# Fitting a nanobody to a chromo domain-containing protein

The surface this nanobody covers is a largely hydrophobic stretch of β-strands, bordered by a helix and by loops bearing glutamates. It belongs to a chromo domain-containing protein from the tsetse fly, Glossina.

Target sequence: MENLDENPQEYIVERVEGKRIVDGRVQYLLKWSGYDSSANTWEPVENLNCPDLVARFEETAFENEFLDEIEAESRQGLEPLKILGLTLIQKRLIFLMQWKDEEGLSFLTAAEAYSKYPQLVIKFYEERVMWDSDEEDDDAQSDNRFEI

Starting nanobody sequence: QVQLVESGGGSVQAGGSLRLSCAASGSIDSINIMGWFRQAPGKEREGVAALIKIFDYTYYADSVKGRFTVSLDNAKNTVYLQMNSLKPEDTALYYCAATPSTQWRMSDSSGIDYWGQGTQVTVSA

All structures and binding outcomes here are computed predictions about the interface, and none has been checked by experiment. Residues are numbered sequentially along each chain, without an antibody numbering scheme. Every substitution is in the nanobody, and each design is compared with the baseline, the best design so far.

## CDR2 on the strands, CDR3 along their edge

Binder Y57, in CDR2, rests against target L84, L96, L105 and F146. What happens when Y57W enlarges its ring?

The design is predicted to bind far worse and is dropped. It yields no reliable pose, so its contacts cannot be read, though the indole may be too bulky for the space.

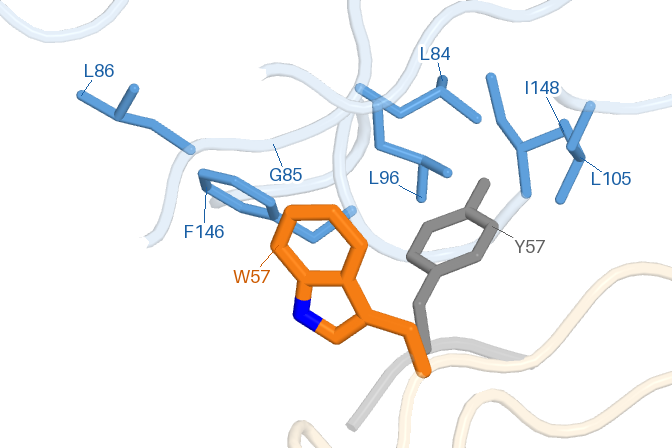
Y57W is laid onto the earlier pose, with the old side chain gray, the new one orange, and target residues including L84, L96, L105 and F146 blue. In every panel, a dashed line is a polar contact in that particular model; only those that persist from model to model count as bonds in the text.

In CDR3, Q103 hydrogen-bonds to target E73 and touches target S106. Does shortening it with Q103T matter?

Predicted binding is about the same, so the baseline stands. Threonine touches both residues without the hydrogen bond, which suggests that this bond contributes little.

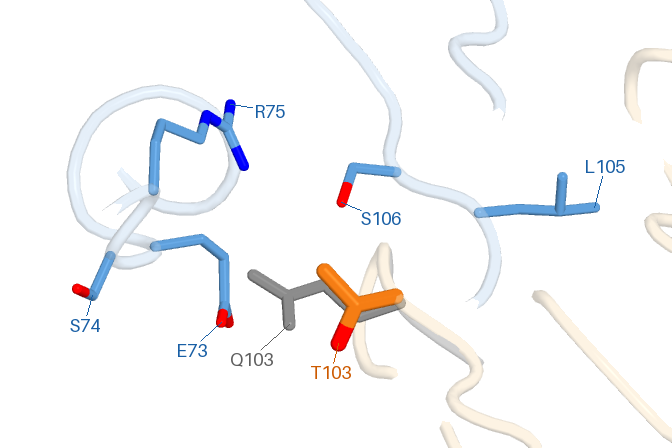
Q103T is shown with target E73, R75 and S106.

Binder M106 lies against E102 in a target loop. How does the small, polar replacement M106S fare?

It leaves predicted binding essentially unchanged and is not kept. Serine only grazes target E102 and E103, and binder Y59 loses contact with target Q98 and G104. The methionine's bulk seems dispensable.

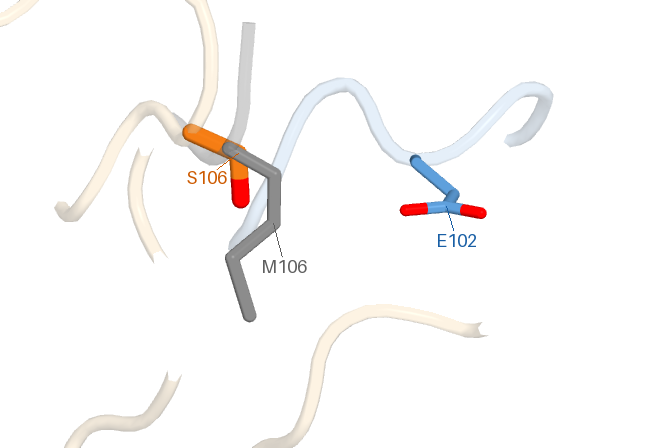
M106S is shown beside target E102.

What if Q103W puts a large aromatic ring where the glutamine meets target E73 and S106?

This design is predicted to bind about as well as the baseline, which stays. Tryptophan gives up the hydrogen bond, keeps both neighbors and also reaches target L78 and W99. Touching more of the target does not necessarily help.

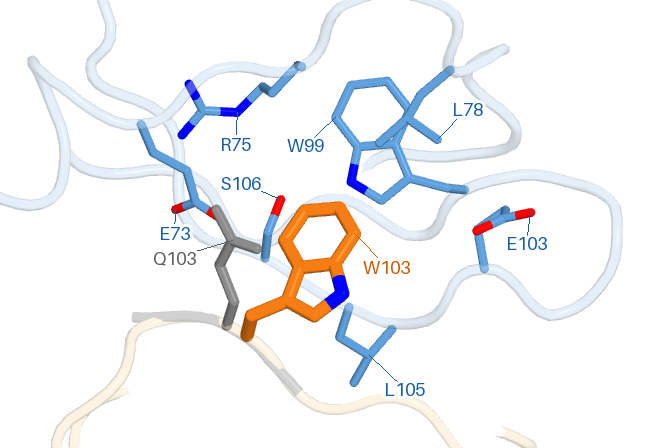
Q103W is shown among target E73, L78, W99 and S106.

Binder F55 sits on a patch of strand formed by target G85, L86, T87, I94, F95, L96 and F107. What does the smaller hydrophobic side chain of F55L do here?

The substitution is predicted to impair binding, so phenylalanine stays. Leucine loses target G85, I94 and F95, although binder T102 gains a hydrogen bond to target E73. A branched side chain probably covers this patch less well than a flat ring.

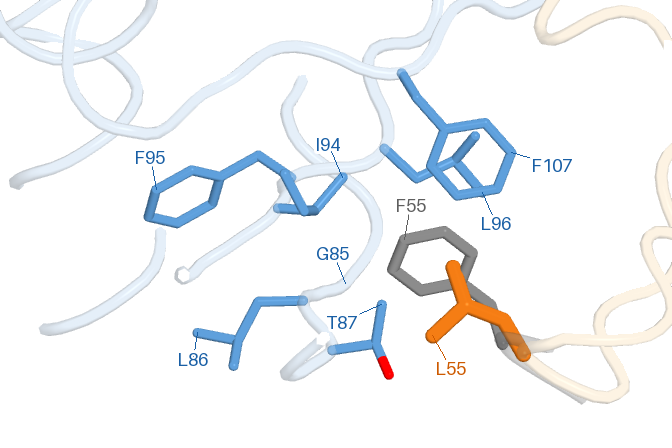
F55L is shown over target G85, L86, T87, I94, F95, L96 and F107.

M106Q puts an amide of similar length in place of the methionine touching target E102. What follows?

The design is predicted to bind better and becomes the baseline. Glutamine still touches target E102, while binder R105 gains a hydrogen bond to the backbone of target E103 and binder S107 loses its bond to that residue. A long polar side chain may suit this acidic loop, or the benefit may come from the rearranged neighbors.

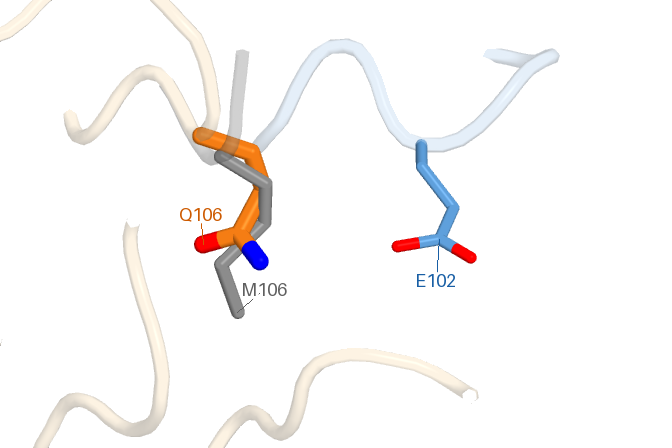
M106Q is shown next to target E102.

Can glutamine also serve on the strands, with F55Q replacing the ring that spans target G85, I94, F107 and their neighbors?

F55Q is predicted to impair binding severely and is discarded. Contacts with target T87, I94 and F95 disappear, and hydrogen bonds gained from binder S101 and T102 to target E69 and E73 do not compensate. Burying an amide on this mostly nonpolar surface is probably costly.

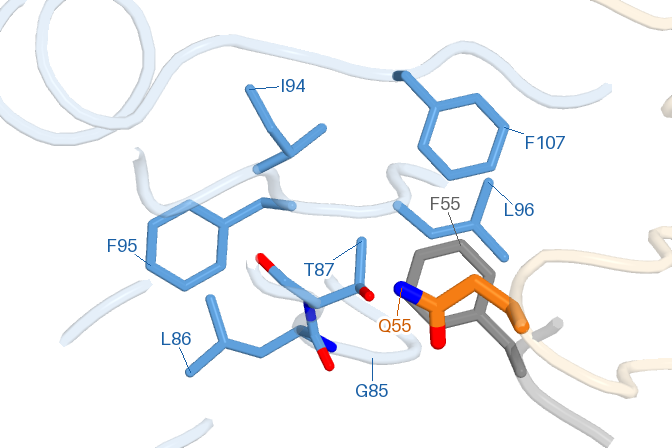
F55Q is shown with target G85, T87, I94, L96 and F107.

In the current baseline, binder I54 touches target T87, I89 and F107, and its backbone hydrogen-bonds to T87. How does the loop respond to I54P?

Proline is predicted to improve binding, and the baseline now carries I54P/M106Q. The backbone hydrogen bond and the contacts with target I89 and F107 persist, while packing against T87 is lost. The contacts do not explain the gain, but proline restricts the backbone and may hold CDR2 in a suitable shape.

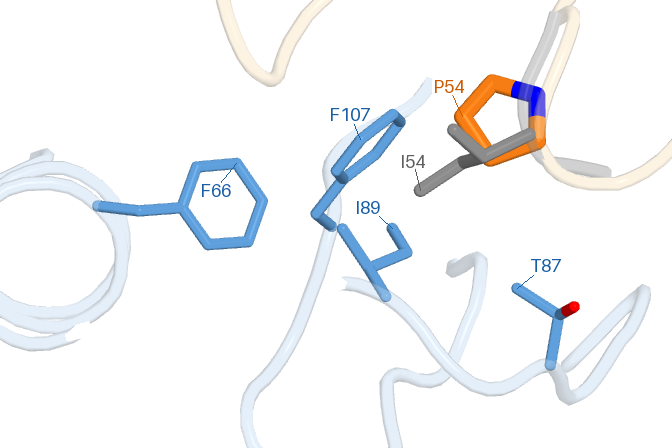
I54P is shown with target F66, T87, I89 and F107.

Beside that proline, binder F55 still covers its whole patch, from target G85 across to F107. What comes of F55T?

Predicted binding is far worse, and the baseline is retained. Threonine reaches only target L86, T87 and F107. Binder P54 loses target I89, and binder D62 loses its backbone hydrogen bond to target E102, although CDR1 picks up target F62 and F66. The short side chain likely leaves too much of the patch uncovered.

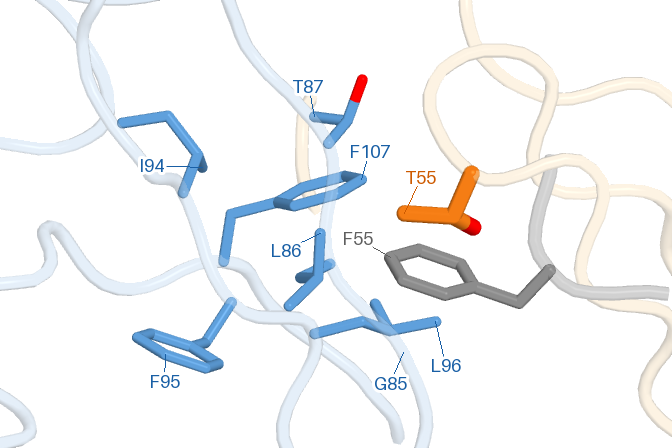
F55T is shown above target L86, T87, I94, L96 and F107.

## CDR3 and the acidic rim

Binder Q103 hydrogen-bonds to target E73 and lies against target S106. What does a negative charge do here, in Q103E?

The prediction hardly moves, so glutamine stays. Glutamate forms a salt bridge with target R75 and a hydrogen bond to target S106, but sits near the like charge of target E73. Binder R105 also trades a salt bridge with target E103 for a hydrogen bond to the backbone of target L105. These gains and losses may cancel.

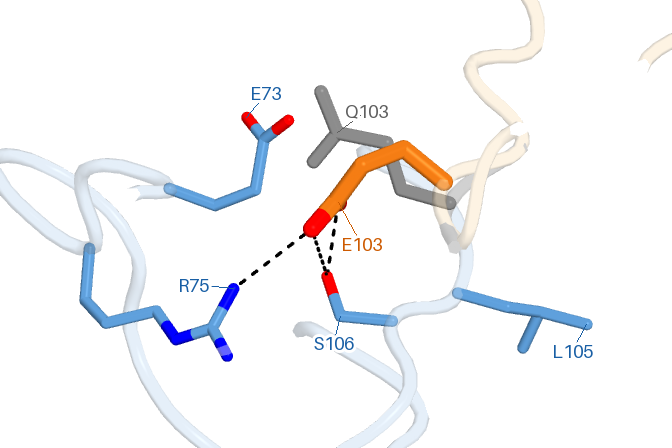
Q103E is shown with target E73, R75, L105 and S106.

Binder G111 makes no lasting contact with the target. Does adding a methyl group through G111A change anything?

No real change in binding is predicted, and the substitution is left out. Alanine makes no steady contact either, and the loop appears to tolerate the reduced flexibility.

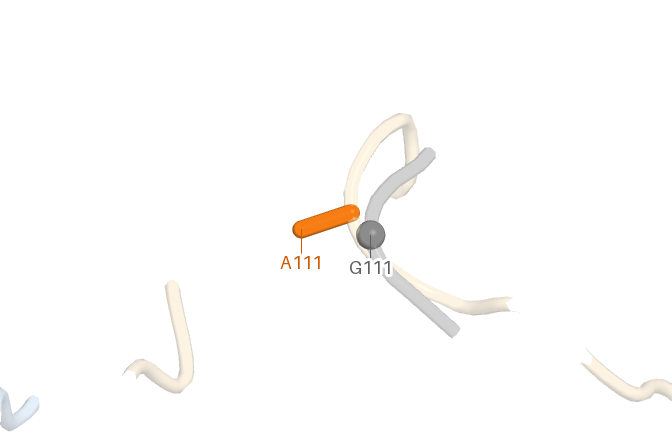
G111A is shown with no target residue close enough to draw.

In this baseline, binder Q106 only brushes target E102 and E103. What happens when Q106N shortens it by one carbon?

The design is predicted to bind about equally well, so Q106 remains. Asparagine just skims target E102, suggesting that the exact reach of the amide matters little.

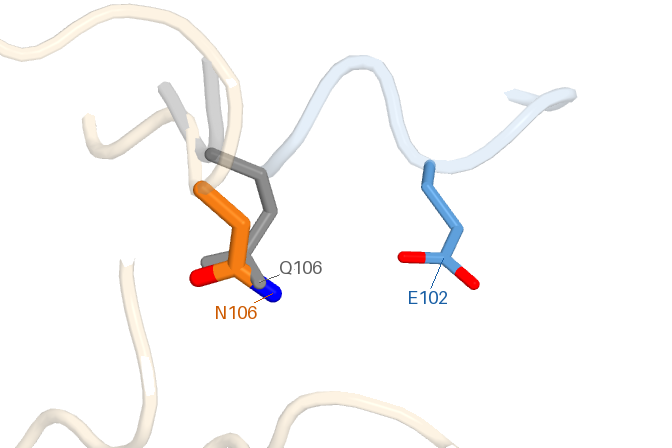
Q106N is shown near target E102.

## CDR2 and CDR1 around target F107

The target is acidic overall, while binder F55 lies among uncharged residues such as target L86, L96 and F107. How does the positive charge of F55R play out?

Arginine is predicted to impair binding greatly and is rejected. The pose shifts, with R55 forming a salt bridge to target E63 and a hydrogen bond to the backbone of target L88. Binder N32 and P54 now touch target F66, while binder I52 loses target L96 and L105. The new polar bonds apparently cannot replace the hydrophobic fit.

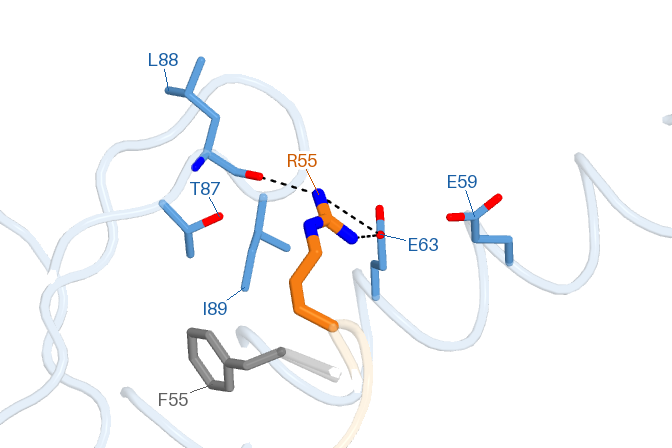
F55R is shown with the old binder laid onto the new pose, near target E59, E63, T87, L88 and I89.

In CDR1, N32 touches target F107. What does the larger side chain of N32Y bring?

It has little effect on predicted binding and is not carried forward. Tyrosine keeps target F107 and adds target F66 and I89, so there seems to be room for a ring, though the contacts do not show why it earns nothing.

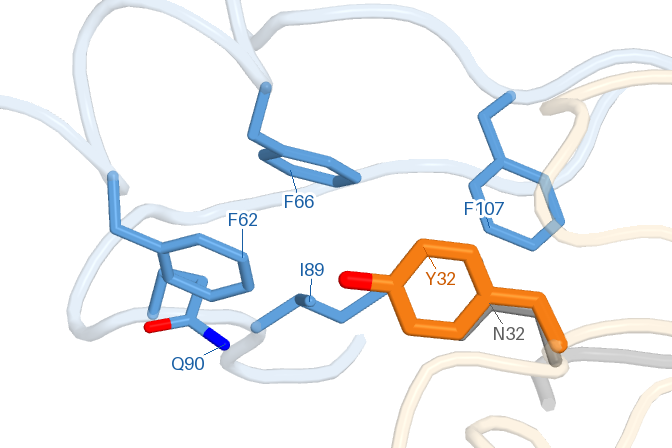
N32Y is shown with target F62, F66, I89 and F107.

F55M sets a flexible, nonpolar chain where the ring meets target G85, L86, T87, I94, F95, L96 and F107. Can it do the same job?

The design is predicted to bind far worse, so F55 stays. Methionine touches all the same residues, so its own contacts do not explain the result. Elsewhere, binder N32, P54 and Y57 lose target F107, I89 and L105 respectively, while contacts appear with target F62, F66 and Q98. The rigid, flat ring may provide a fit that a flexible chain cannot.

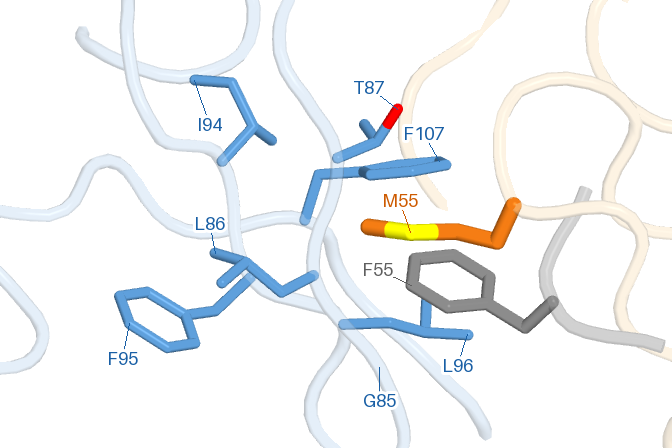
F55M is shown against target G85, L86, T87, I94, F95, L96 and F107.

## The whole interface

The best design is I54P/M106Q, which is predicted to bind far better than the starting nanobody.

Its sequence: QVQLVESGGGSVQAGGSLRLSCAASGSIDSINIMGWFRQAPGKEREGVAALIKPFDYTYYADSVKGRFTVSLDNAKNTVYLQMNSLKPEDTALYYCAATPSTQWRQSDSSGIDYWGQGTQVTVSA

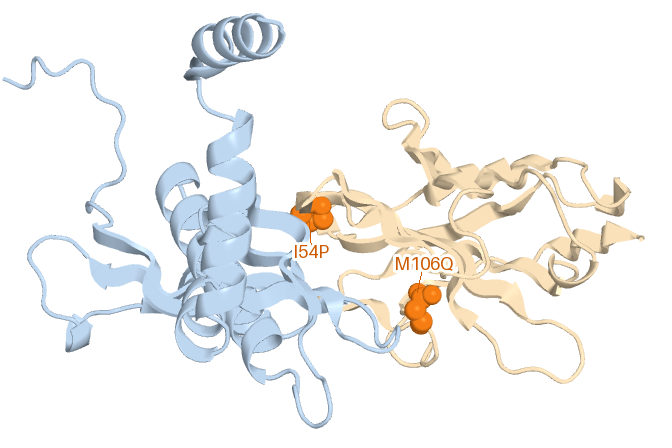
The final complex is shown with the target pale blue, the binder pale orange and the I54P/M106Q side chains as orange spheres.

The predictions favor a hydrophobic CDR2 laid across the target's strands, centered on phenylalanine at binder position 55. Around it, binder I52 and Y57 cover target L96 and L105. Proline is preferred to isoleucine at position 54, and tyrosine is strongly preferred to tryptophan at 57.

In CDR3, binder T102 and W104 pair backbone to backbone with target F107 and L105, and binder R105 forms a salt bridge with target E103, although no substitution tests these positions. At binder position 106, beside the acidic loop, the predictions favor an amide, with glutamine and asparagine about equal. Positions 32, 103 and 111 accept the substitutions tried without benefit.

The main thing to avoid is trading the ring at position 55 for an aliphatic, polar or charged side chain. Leucine costs the least predicted binding, yet it too falls short of phenylalanine.